The site on this TusE/DsrC/DsvC family sulfur relay protein poses a problem of mixed chemistry. Aliphatic and aromatic side chains lie among acidic residues and lysines, so a binder has to cover nonpolar surface while leaving the nearby charges either paired or in water. The binder here is a nanobody. All structures are modeled, and every effect on binding is a computed estimate that no experiment has checked.

Target sequence: MPTTTIAGRDIEVNDEGFLTDPAQWDEALGTELATLIGVEMTERHWEVVRFLRRDHAARGETPTLRRVSSEGGFPTKELFDLFPKKPAKKMSYVAGLPKPKGCV

Starting nanobody: QGQLVESGGGLVQPGGSLRLSCADAGDTVDYIDEAWYRQAPGKERELVARIIPGDRLEYADFVKGRFTISRDNAKSTLYLQMNSLKPEDTAMYYCARLSMAPGTFLLTEYWGQGTRVTVSA

In the starting model, the nanobody's CDR1 and CDR2 meet the target helix that carries E32, T35 and L36. CDR3 runs along the target loop at E16 and G17 and also reaches I6, F18, I37 and the helical residues K89, K90 and Y93. Each variant is built on the best design so far, the template, and compared with it. Substitutions are always in the nanobody.

The first variant is R50->N/L106->V. R50 in CDR2 forms a salt bridge with target E32, while L106 in CDR3 rests on target G17 and makes a backbone hydrogen bond with E16. The result is a large predicted loss. No reliable binding geometry emerges, and the removal of the charge cannot be separated here from the introduction of a shorter, β-branched side chain.

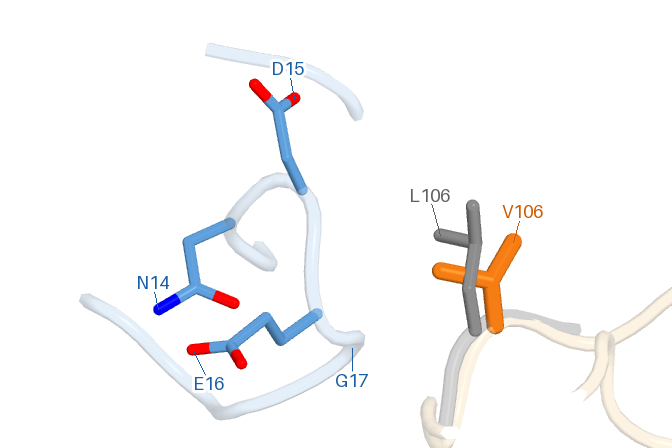
L106->V near target N14, D15, E16 and G17, with the old side chain gray, the new one orange and the target's residues blue. Each close-up shows one of several predicted models, with close polar atoms joined by dashes; a bond that most other predictions lack is treated as absent in the text.

L98->T/L106->N makes two CDR3 leucines polar. L98 only grazes target L36, and L106 lies along the E16 loop. This variant scores far below the template. The model cannot place it with confidence; lost nonpolar surface is a plausible cause, at either position or both.

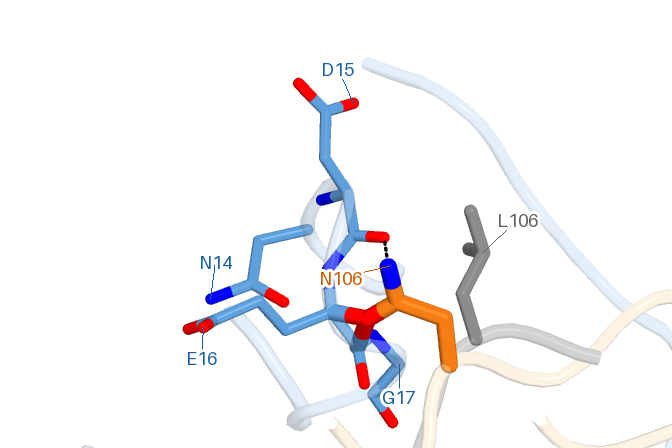
L106->N beside target N14, D15, E16 and G17.

E109->Q neutralizes a CDR3 glutamate that just brushes target T5. It gives a predicted gain and becomes the template. The glutamine has no persistent partner, so direct contacts do not explain the improvement, though shedding a negative charge may help against a site rich in acidic residues.

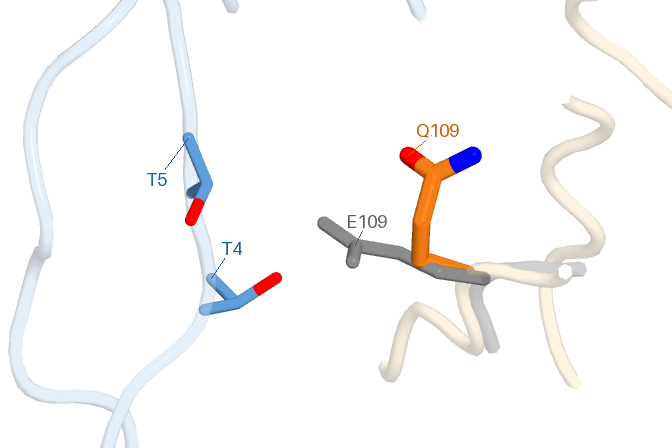
E109->Q near target T4 and T5.

R50->N now comes alone, replacing the arginine that pairs with target E32. The predicted loss is large. Asparagine makes no lasting contact, presumably because it is too short to reach the carboxylate and has no charge to offer it. Nanobody D33 also ceases to sit close to E32, but any relief from that repulsion fails to compensate.

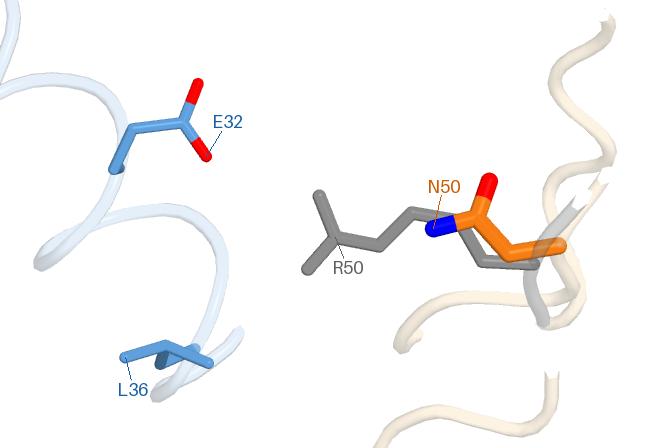
R50->N with target E32 and L36.

L106->Y puts an aromatic ring in place of the leucine lying against target E16 and G17. It scores far below the template, and no dependable pose is found. A bulky, rigid ring may fit poorly where the two backbones approach closely enough to hydrogen-bond.

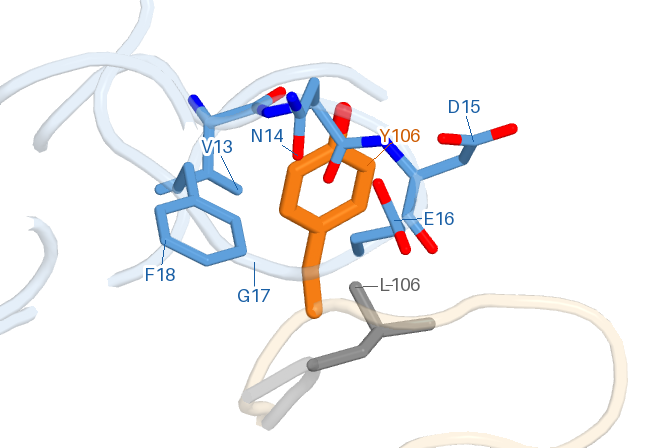
L106->Y, laid onto the earlier design's pose, with target residues V13 through F18.

R50->K keeps the positive charge at the position that bridges to target E32. The outcome is a large predicted loss, with no convincing placement of the nanobody. Charge alone therefore seems insufficient. Arginine reaches farther, and its flat guanidinium group can meet a carboxylate in a geometry that lysine cannot reproduce.

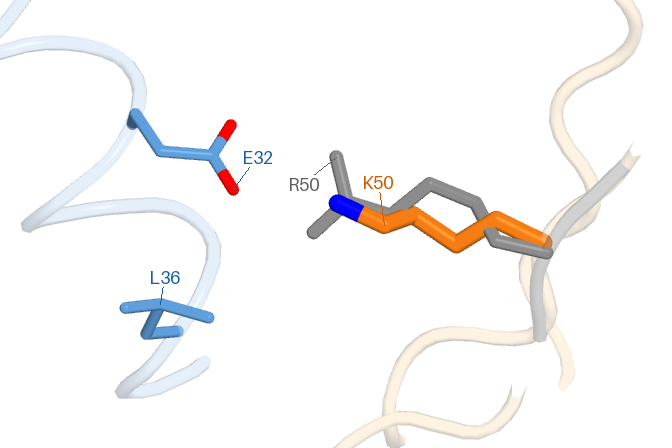
R50->K, overlaid on the earlier design's pose, with target E32 and L36.

R50->H/F105->Y changes the partner of target E32 together with a CDR3 phenylalanine. F105 nestles among target G17, F18, I37, K89, K90 and Y93, and its backbone bonds to that of E16. The pair scores far below the template. H50 finds no steady partner, while Y105 keeps the backbone bond but loses G17 and K90. The surroundings shift too: nanobody M100 and L107 now touch target L36, the nanobody's G103 backbone bonds to target K89, and nanobody I52 and D33 leave target T35 and E32, respectively. The missing salt bridge could account for the loss, so the tyrosine's own effect remains open.

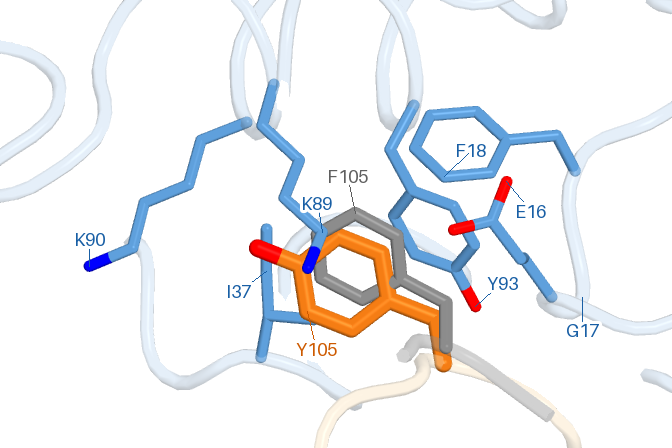
F105->Y among target E16, G17, F18, I37, K89, K90 and Y93.

F105->A cuts the ring that sits among target F18, I37 and Y93 back to a methyl group. A large predicted loss follows, and the pose becomes uncertain. Alanine has the same backbone groups to offer E16, which suggests that the ring's packing is needed to hold this part of CDR3 in place.

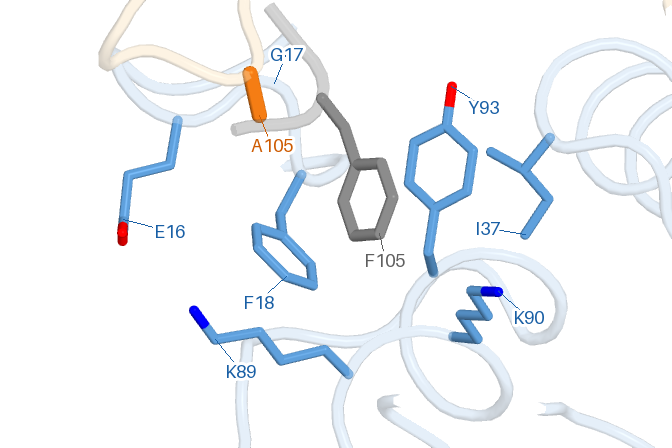
F105->A, laid onto the earlier design's pose, with target residues including F18, I37, K89 and Y93.

L98->F/F105->R enlarges a leucine that rests on target L36 in this template, and replaces the ring beside target F18 and Y93 with a cation. The variant scores far below the template and has no trustworthy pose. Arginine would probably be costly among nonpolar groups and lysines, although crowding by F98 could also contribute.

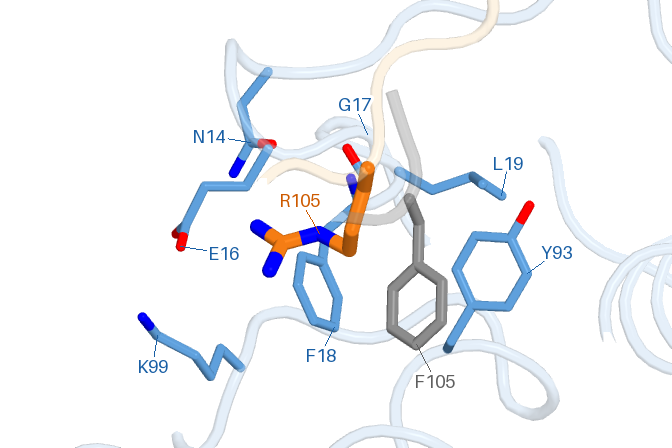
F105->R, superposed on the earlier design's pose, with target residues including E16, F18, Y93 and K99.

In I32->W/R50->Y, both original residues face the same helix: I32 in the nanobody's CDR1 touches target L36, and R50 pairs with target E32. The predicted loss is large. The nanobody adopts a different pose, with W32 against target F18, K89, K90 and Y93, and Y50 against target K85. Tryptophan thus takes the patch that F105 occupied, and its contacts seem to replace the old arrangement rather than add to it.

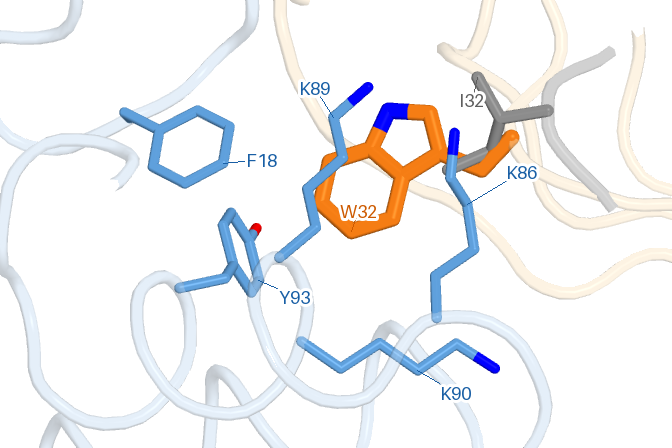
I32->W, with the old binder laid onto the new pose, near target F18, K86, K89, K90 and Y93.

L107->V/T108->H alters neighbors in CDR3. L107 leans on target I6, whereas T108 has no regular contact. This variant scores below the template. V107 touches target T4 instead of I6, and H108 remains unengaged. Valine may be too short to reach the nonpolar partner, but an effect of histidine on the loop cannot be excluded.

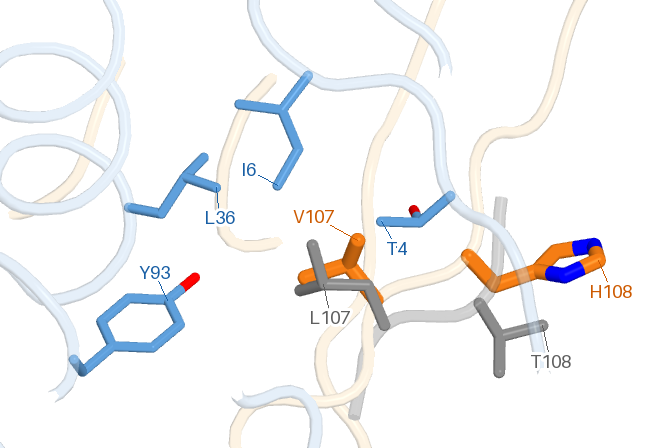
L107->V/T108->H with target T4, I6, L36 and Y93.

D33->L replaces the CDR1 aspartate that sits close to the like charge of target E32. It scores above the template and is carried forward alongside Q109. Leucine only skims target E32 and L36, so the benefit probably comes more from removing repulsion than from new packing.

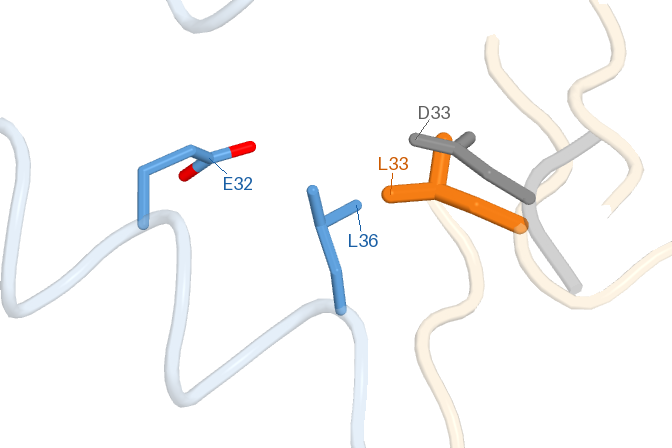
D33->L beside target E32 and L36.

T28->S removes a methyl group from a CDR1 residue with no stable contact to the target. The prediction is essentially unchanged, and the template stays as it is. Serine is equally uninvolved, as one would expect away from the interface.

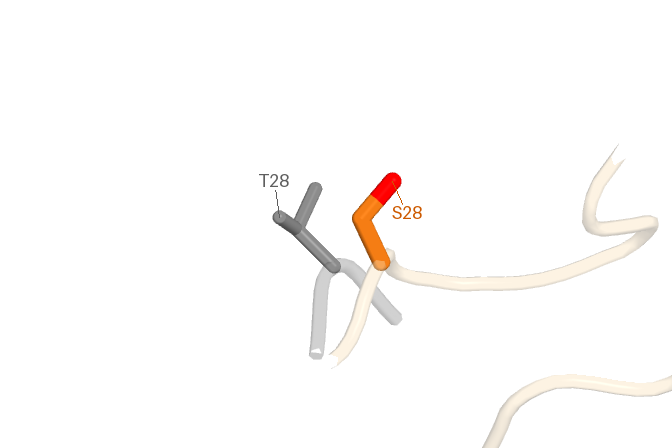
T28->S, with no target residue close enough to be drawn.

I32->L/F105->W reshapes the side chain on target L36 and enlarges the ring among target G17, F18, I37, K89 and Y93. Together they bring a large predicted loss. L32 still touches target L36, and W105 retains the backbone bond to E16 and most of the packing, trading G17 for K90. These modest differences do not explain so large an effect; a poorer fit at either position is possible.

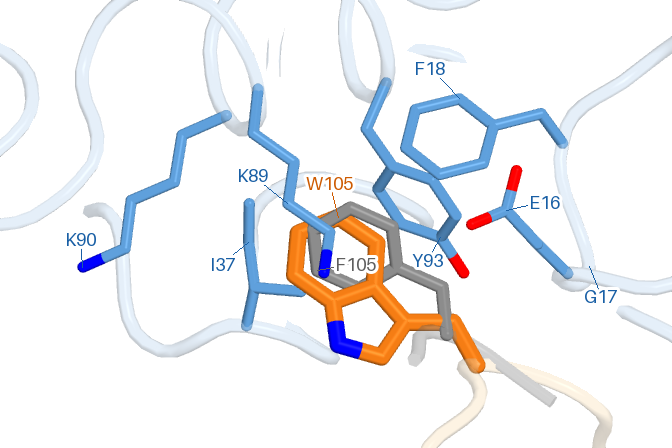
F105->W among target E16, G17, F18, I37, K89, K90 and Y93.

I52->L/P53->A changes CDR2, where I52 lies on target T35 and P53 covers T35 and L36. The variant scores far below the template. L52 keeps its contact, but A53 loses target L36 and only grazes T35 and G38. Proline may supply both a packing surface and a stiff backbone, though the paired substitution does not isolate its role.

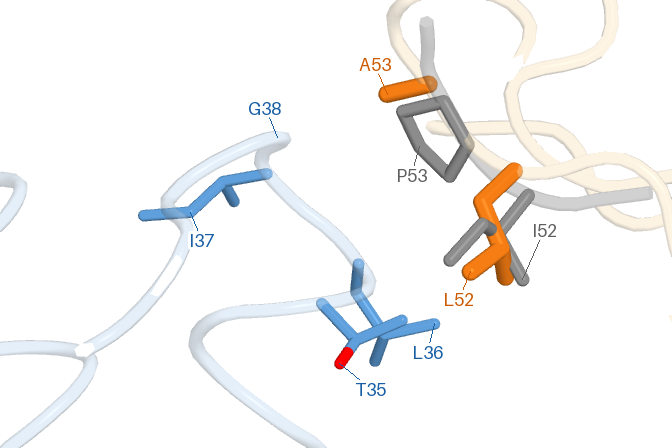
I52->L/P53->A against target T35, L36, I37 and G38.

T104->E places a carboxylate at a CDR3 position that rests on target E16. The predicted loss is large. E104 makes only glancing contact with target D15 and E16, and repulsion from these acids is the likely reason. A new hydrogen bond from the nanobody's G103 backbone to target K89 does not make up for it.

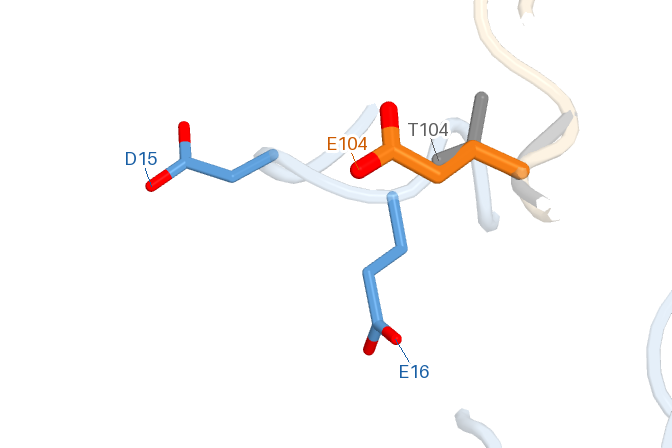
T104->E near target D15 and E16.

L106->H replaces a leucine that, in the current template, lies across target D15, E16 and G17. It scores below the template. H106 makes a backbone hydrogen bond with E16 but loses the packing, which suggests that leucine's flexible, nonpolar shape follows this loop better than a polar ring does.

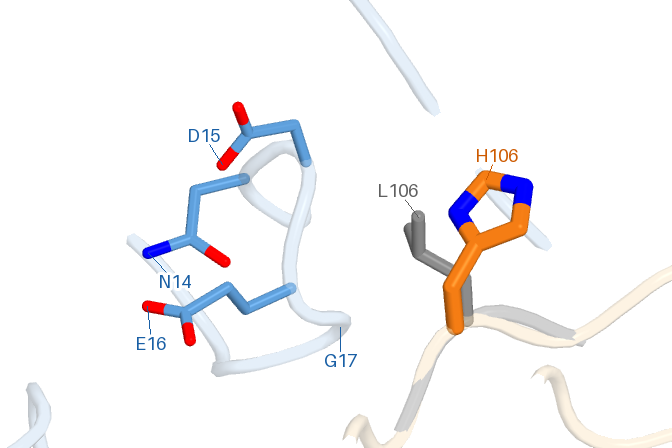
L106->H beside target N14, D15, E16 and G17.

T28->S/Q109->H changes a CDR1 and a CDR3 residue, neither of which has a steady target partner. The result is a predicted gain, and this variant becomes the template. S28 stays out of contact, while H109 lies against target T5 and hydrogen-bonds to its backbone. Since T28->S alone is neutral on the same template, histidine is the likely source of the gain, its ring offering the strand both a flat surface and a hydrogen-bonding nitrogen.

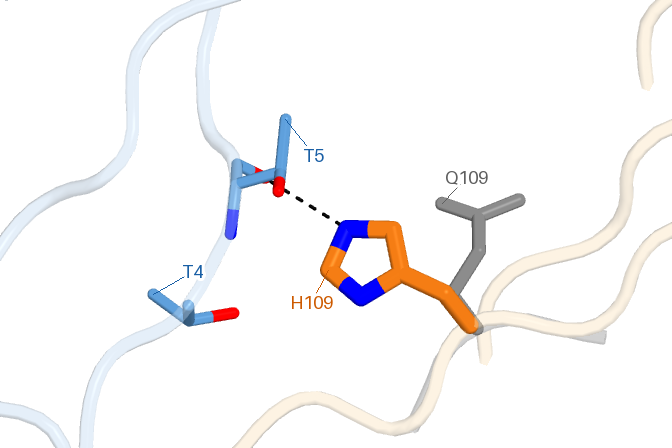
Q109->H with target T4 and T5.

L106->K/L107->S exchanges the leucine on target D15, E16 and G17 for a cation, and the leucine on target I6 for a small polar residue. It scores far below the template. K106 still touches D15 and E16 and bonds to the E16 backbone, but forms no salt bridge. S107 loses I6 and scarcely reaches target T4. Nanobody F105 also loses its packing against target G17, and H109 against target T5, so the pair appears to loosen a longer stretch of CDR3.

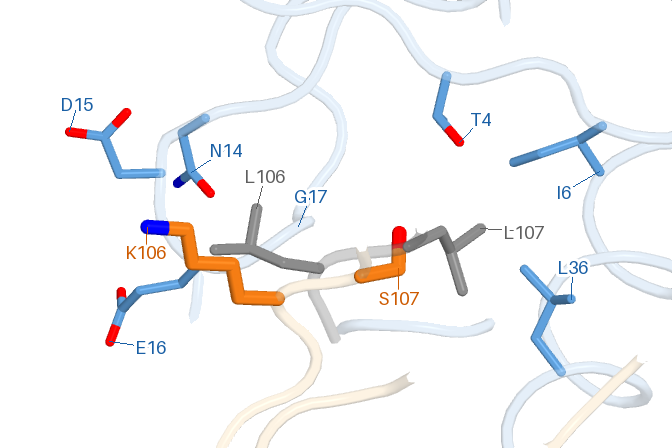
L106->K/L107->S with target residues including T4, I6, D15, E16 and G17.

The best design overall carries T28->S/D33->L/E109->H, with position 109 reached by way of glutamine. It scores far above the starting nanobody, and its interface is predicted with confidence. Its model also shows a salt bridge between the unchanged nanobody R56 and target E40.

Final nanobody: QGQLVESGGGLVQPGGSLRLSCADAGDSVDYILEAWYRQAPGKERELVARIIPGDRLEYADFVKGRFTISRDNAKSTLYLQMNSLKPEDTAMYYCARLSMAPGTFLLTHYWGQGTRVTVSA

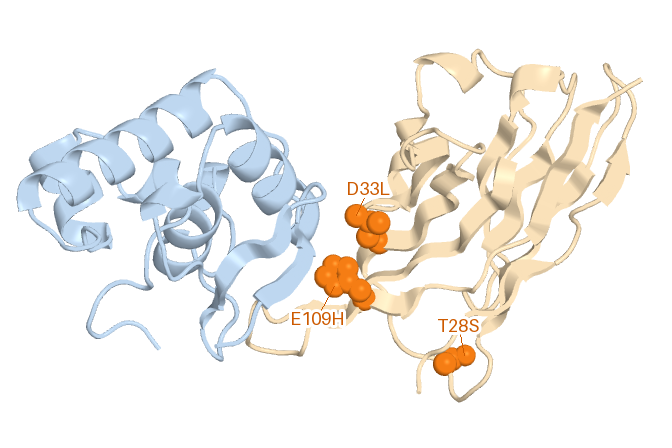
The whole final complex, with the target pale blue, the nanobody pale orange and the side chains that differ from the start as orange spheres.

Against this target, the predictions favor a binder anchored by arginine at position 50, paired with target E32, and by phenylalanine at 105, seated among target F18, I37, K89 and Y93 with its backbone bonded to E16. Lysine does not stand in for that arginine, nor alanine for that ring. Other aromatics at 105 appear only in losing pairs, so the case against them is less direct. Leucine is preferred at 106, along the target loop from D15 to G17, where tyrosine and histidine each bring a predicted loss. Paired substitutions also support keeping L107 on target I6, and I32, I52 and P53 on the target helix at T35 and L36.

The predicted gains lie around this core: an uncharged residue such as leucine at 33, next to target E32, and histidine at 109, where it can engage target T5. The models argue against placing acidic side chains beside target D15, E16 or E32, and against shrinking, enlarging or charging the nonpolar side chains that already fit.